Mutating a nanobody against a halobacterial toxin-antitoxin protein

The target is the cytotoxic translational repressor of a toxin-antitoxin stability system from Halobacteria.

Target sequence: MPRAPSKLRFLPSARDDLTDIQTHNPDHAGRIFRKIADWKEKIGWGRVPQQRLTYLSGSGGYNFYRERVGNSGYRVIYEISGDSMTVVAVLPKGDHTYDLDEFRRRMDRA

Starting nanobody, numbered sequentially rather than by an antibody scheme: EVQLVESGGGLVQPGGSLTLSCAASGFPFSRFSMAWYRQAPGKKRELVAGINTFGSTKYMDSVKGRFTISRDNAKNSVYLQMNSLRAEDTAVYYCATLVSLPGSLDFDLDDVILWGQGTLVTVSS

All structures and all effects on binding are computed, not measured.

Is D110E, in the binder's CDR3 loop, a gain-of-affinity mutation?

Result: No, predicted affinity is essentially unchanged, so the starting design remains the reference for comparison. Asp110 and Glu110 both hydrogen-bond to target Arg15 through the backbone, which probably makes side-chain length unimportant.

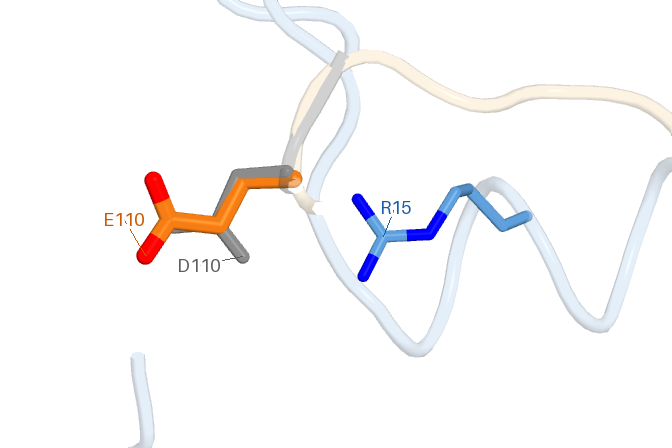
D110E beside target Arg15, with the old side chain gray, the new one orange and the target blue. These views use one predicted model apiece and draw its polar contacts as dashes; the text goes by what most predictions agree on, which may be fewer bonds.

In which direction does F32H, in CDR1, push binding?

Result: Sharply downward, in the prediction. Binder Phe32 lies against Phe33, Ile36, Ala37 and Lys40 on a target helix, whereas the mutant cannot be placed reliably. A smaller, more polar ring seems ill suited to this largely nonpolar patch.

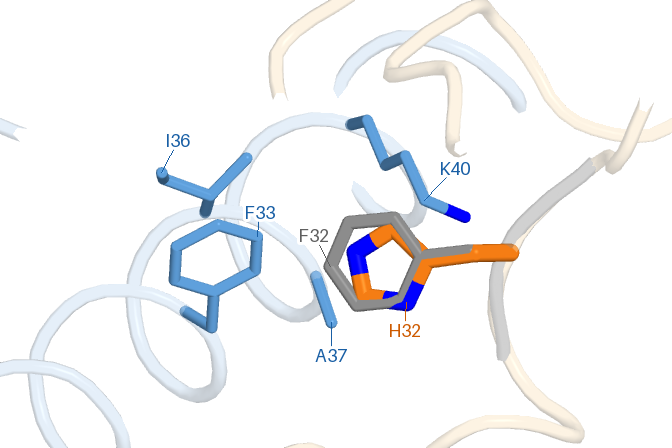
F32H laid onto the reference pose, with target Phe33, Ile36, Ala37 and Lys40.

Is the CDR1 mutant F27M a stronger binder than the reference, or a weaker one?

Result: Neither; it is predicted to bind equivalently and is not kept. Like Phe27, Met27 rests on target Phe33, so a flexible hydrophobic chain can apparently stand in for the ring.

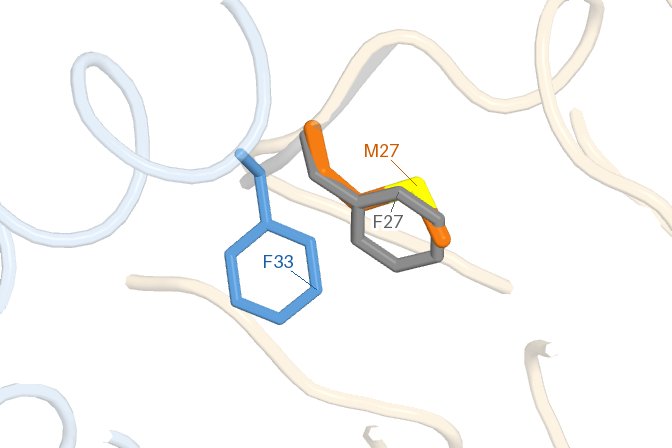
F27M beside target Phe33.

Would L101I with D106W, both in CDR3, help or hurt the interaction?

Result: Neither, really, as modelled, and the reference stands. Binder residue 101 keeps target Ile43 while trading Lys40 for Gly44. Asp106 only grazes target Lys7, and tryptophan finds no lasting partner, so its large surface seems to go unused.

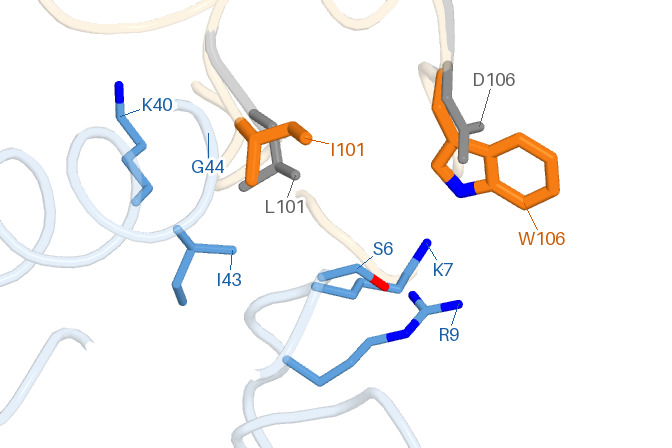
L101I and D106W with target Lys7, Lys40, Ile43 and Gly44.

Does R31S, in CDR1, reduce affinity for the target?

Result: Yes, computed affinity decreases. Binder Arg31 lies against target Ala37, forms salt bridges with Asp38 and Glu41, and makes a backbone hydrogen bond to Lys40. Serine merely brushes Ala37 and Lys40. Binder Ser100 gains a backbone hydrogen bond to target Lys40, apparently too little to replace the charge pairing.

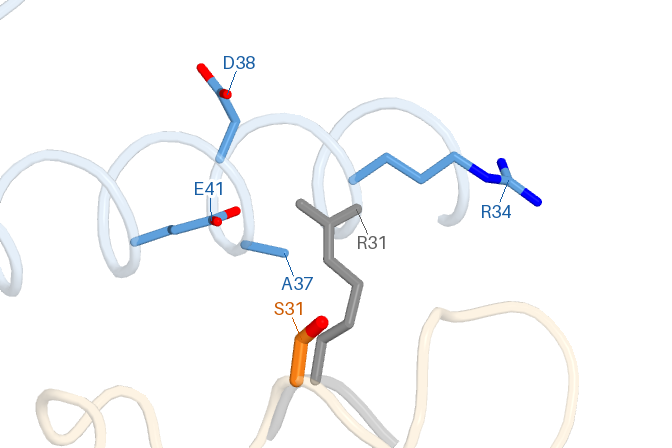
R31S with target Arg34, Ala37, Asp38 and Glu41.

Is R31I a gain-of-affinity mutation?

Result: No, predicted affinity falls steeply. No trustworthy bound arrangement emerges, but isoleucine has no charge to offer target Asp38 and Glu41, a likely cause.

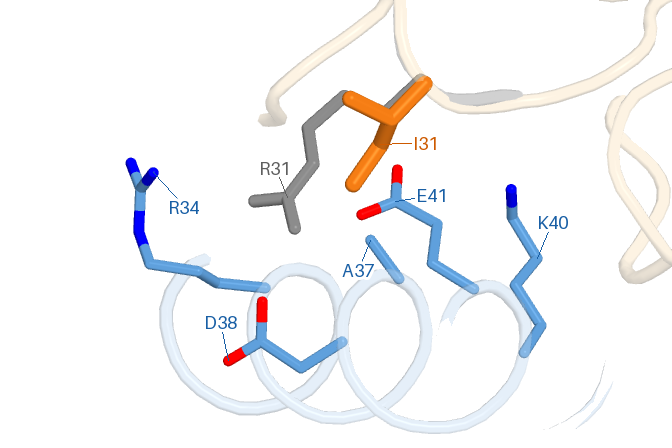
R31I laid onto the reference pose, with target Ala37, Asp38, Lys40 and Glu41.

In which direction does R31V, together with D111Q in CDR3, push binding?

Result: Downward, by prediction. Val31 loses arginine's salt bridges. Gln111 turns Asp111's salt bridge with target Lys7 into simple packing and adds a hydrogen bond to the backbone of target Leu8. The earlier mutants make position 31 the suspect, though this pair cannot separate the effects.

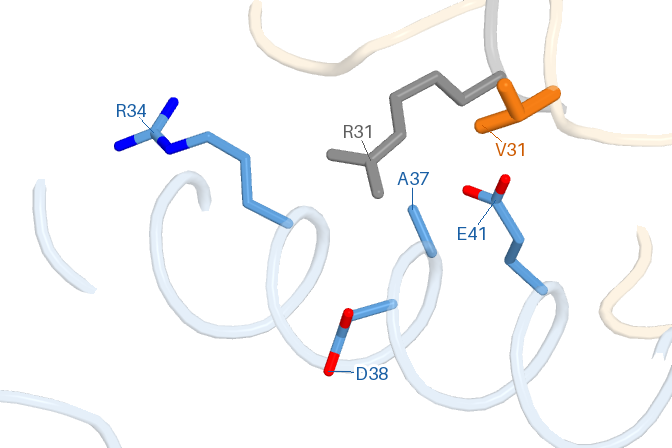
R31V with target Arg34, Ala37, Asp38 and Glu41.

Which better describes the CDR3 mutant with S100L and D111S: stronger than the reference, or weaker?

Result: A stronger predicted binder, which becomes the reference. Ser111 gives up the salt bridge to target Lys7 and hydrogen-bonds to the backbone of Leu8, on a target strand. Leu100, like the serine it replaces, hardly reaches target Lys40. Nearby, binder Val99 gains contact with target Ile36 and Lys40 as binder Phe32 loses it. A small polar residue may let the loop settle against the strand, but neither mutation can be credited alone.

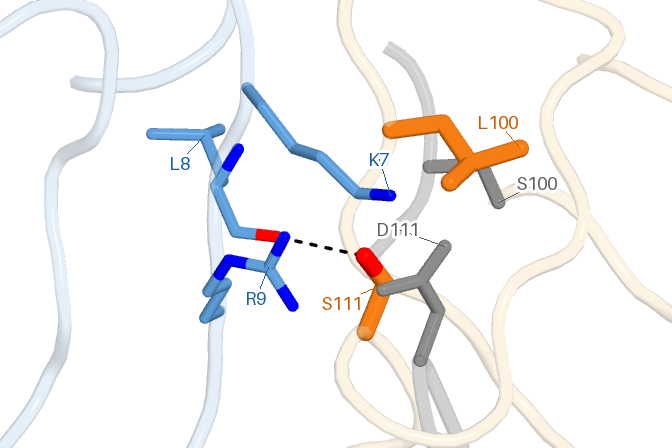
D111S and S100L with target Lys7, Leu8 and Arg9.

Would V99I, in CDR3, help or hurt the interaction?

Result: It is predicted to help, and joins S100L and D111S in the reference. Ile99 keeps target Leu8 and Phe10, adds Arg9 and lets go of Ile36 and Lys40. Binder Phe32 regains target Lys40, and the binder's framework residue Trp115 meets target Arg15. The extra carbon plausibly improves the fit along the strand.

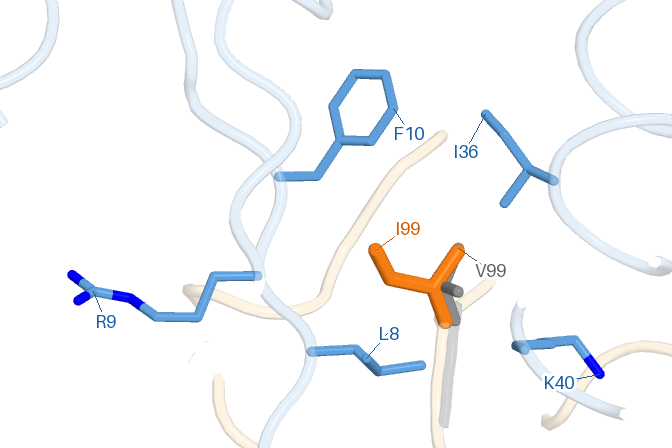
V99I with target Leu8, Arg9, Phe10, Ile36 and Lys40.

Does V112T, in CDR3, reduce affinity?

Result: Yes, modelled affinity drops greatly. Val112 makes a backbone hydrogen bond to target Arg15, while Thr112 only skims Phe10 and Arg15. The side chains are similar in shape, so the added hydroxyl may disturb how the loop holds its backbone.

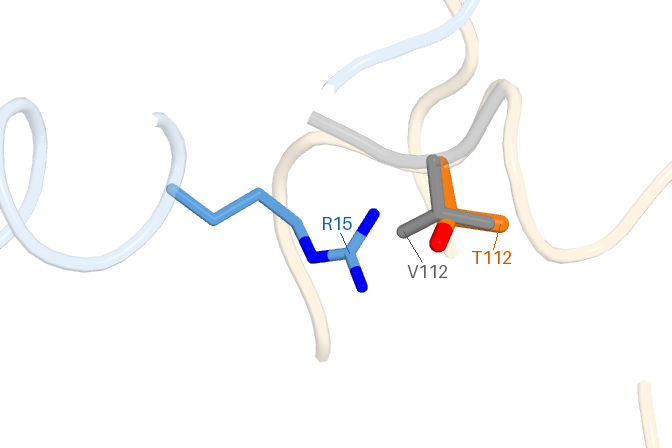
V112T beside target Arg15.

Does combining F32I with I113M, in CDR3, bring a gain in affinity?

Result: No, it brings a large predicted loss. Ile32 fails to hold target Phe33, Ala37 and Lys40 as phenylalanine does. Met113 keeps target Phe10 and Phe33 but loses Leu18, and binder Arg31 slips from target Ala37 and Lys40. Either mutation could be loosening the hydrophobic fit.

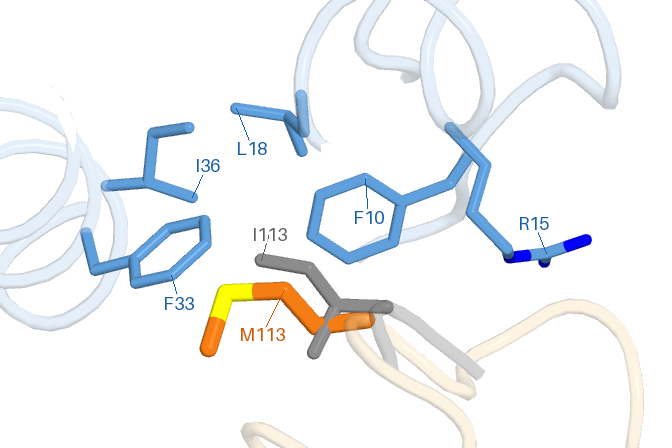
I113M with target Phe10, Leu18, Phe33 and Ile36.

In which direction does S111E push binding?

Result: Far downward, as computed. Serine's hydrogen bond to the backbone of target Leu8 disappears, and binder Ile99 and Leu101 lose target Arg9 and Leu8, respectively. A longer, charged side chain probably keeps CDR3 from lying snugly along the strand.

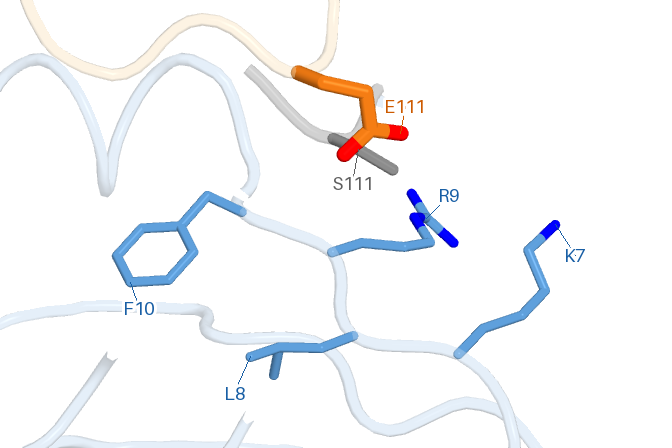
S111E with target Lys7, Leu8, Arg9 and Phe10.

Is the mutant carrying F32W and L101T stronger or weaker than the reference?

Result: Much weaker by prediction, with no dependable model of the complex. In the reference, Phe32 sits on the target helix and Leu101 contacts target Ser6, Leu8 and Ile43. Tryptophan may be too bulky, or threonine too small and polar.

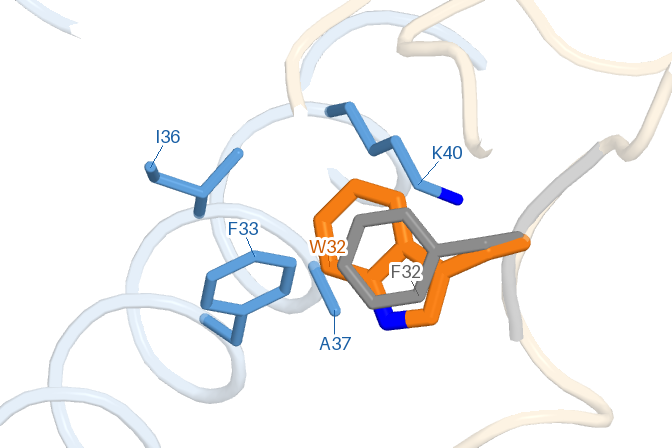
F32W laid onto the reference pose, with target Phe33, Ile36, Ala37 and Lys40.

Would F27L help or hurt the interaction?

Result: It is expected to hurt badly. Leu27 still touches target Phe33, so the local contact does not explain the drop. Farther away, binder Ile99 loses its packing and Asp110 its salt bridge with target Arg9. Methionine is tolerated here in the starting design, so side-chain shape or the changed background may matter.

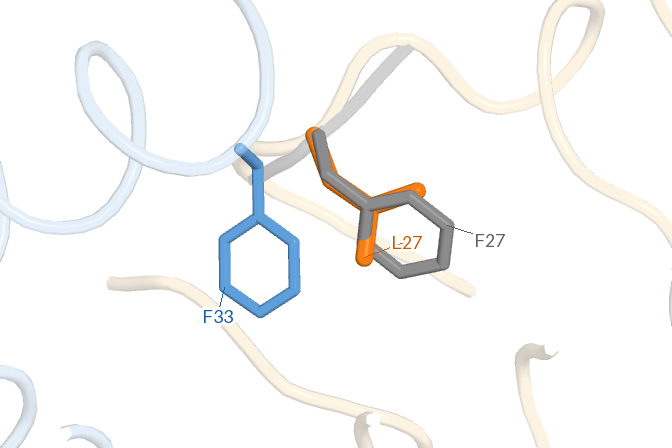
F27L beside target Phe33.

Does R31H, paired with L114V in CDR3, reduce affinity?

Result: Yes, predicted affinity decreases sharply, and the mutant's placement is uncertain. Histidine, shorter and mostly neutral, is unlikely to reproduce Arg31's salt bridges, while valine may fall short of target Phe33, which Leu114 contacts. Each mutation's share is unknown.

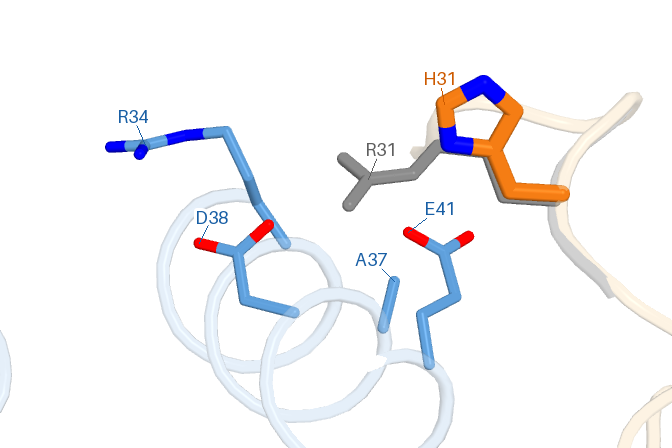
R31H laid onto the reference pose, with target Arg34, Ala37, Asp38 and Glu41.

Is F32R with I113M a gain-of-affinity combination?

Result: No, computed affinity is far lower. Arg32 makes only glancing contact with target Phe33 and Ala37, Met113 again misses target Leu18, and binder Phe27 loses target Phe33. A charge seems a poor match for this nonpolar patch, although I113M may contribute.

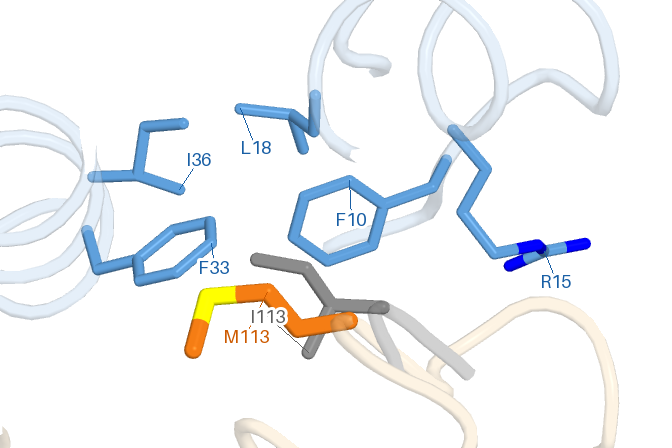
I113M with target Phe10, Arg15, Leu18, Phe33 and Ile36.

In which direction does I113W push binding?

Result: Steeply downward, in the model, which finds no convincing way to seat the mutant. Binder Ile113 nestles among target Phe10, Leu18 and Phe33, a space probably too tight for tryptophan.

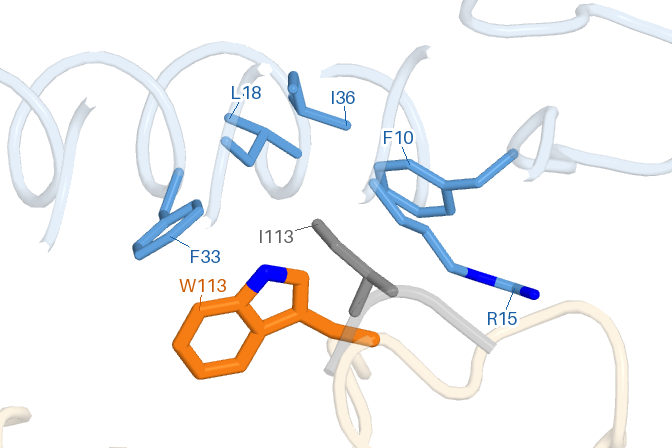
I113W with target Phe10, Leu18, Phe33 and Ile36.

Which better describes the L100F mutant: a stronger binder or a weaker one?

Result: A much weaker one, by prediction, with no reliable bound structure. Leu100 scarcely meets target Leu8 and Lys40, so its contacts do not account for the loss. The ring might upset the shape of CDR3.

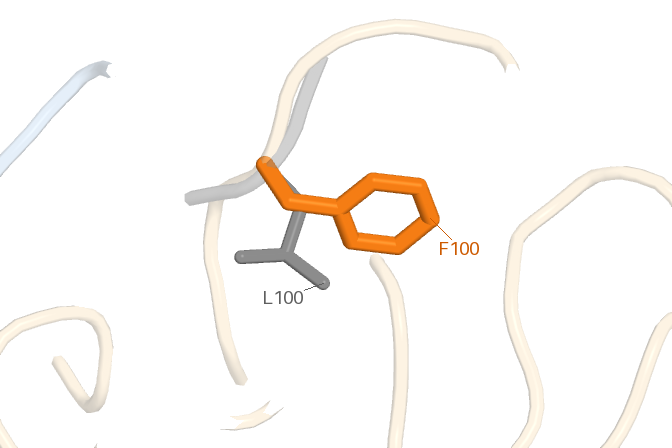
L100F, with no target residue close enough to draw.

Would P102M, in CDR3, help or hurt the interaction?

Result: It is predicted to hurt. Both residues lie against target Gly44, leaving no obvious explanation in the contacts. Proline's rigidity may help hold the loop in shape.

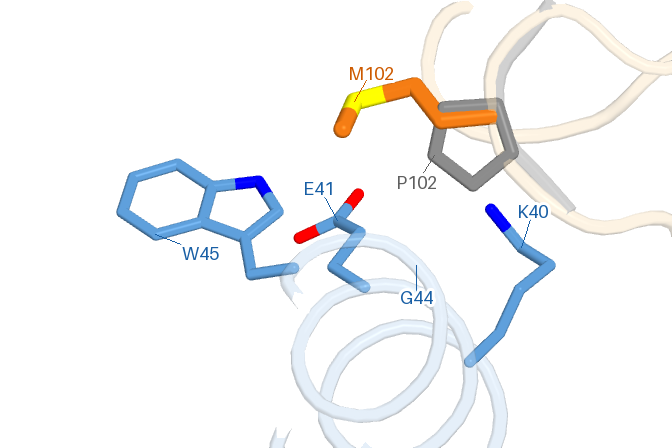
P102M with target Lys40, Glu41, Gly44 and Trp45.

The best design overall carries V99I, S100L and D111S. Its interface is modelled with confidence, and it is predicted to bind far better than the starting nanobody.

Final sequence: EVQLVESGGGLVQPGGSLTLSCAASGFPFSRFSMAWYRQAPGKKRELVAGINTFGSTKYMDSVKGRFTISRDNAKNSVYLQMNSLRAEDTAVYYCATLILLPGSLDFDLDSVILWGQGTLVTVSS

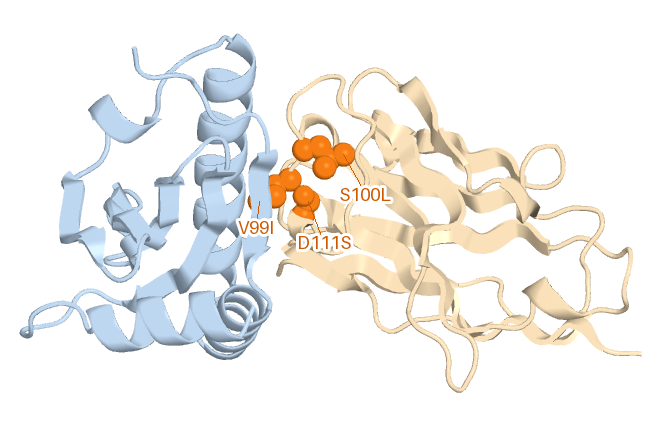
The final complex, with the target pale blue, the binder pale orange and the side chains changed by V99I, S100L and D111S as orange spheres.

Taken together, the predictions favor a binder that grips both the target's Phe33 helix and its strand from Lys7 to Phe10. On the helix, they favor a long, positive Arg31 facing target Asp38 and Glu41, with the nonpolar ring of binder Phe32 alongside. Binder Val2, Phe27, Ile113 and Leu114 complete a hydrophobic cluster around target Phe33, and Ile113 also reaches target Phe10 and Leu18.

Along the strand, they favor hydrophobic Ile99 against target Leu8, Arg9 and Phe10, and a small, hydrogen-bonding Ser111 in company with Leu100. Binder Asp106 and Asp108 pair with target Lys7, and binder Asp110 with target Arg9, although the value of these charges is not isolated. Binder Val112 and Pro102 appear worth keeping, perhaps for loop shape.

The predictions disfavor replacing binder Arg31 or Phe32, placing large aromatic rings at 100 or 113, and putting glutamate at 111. Even mild-looking mutations such as F27L and V112T carry a large predicted cost.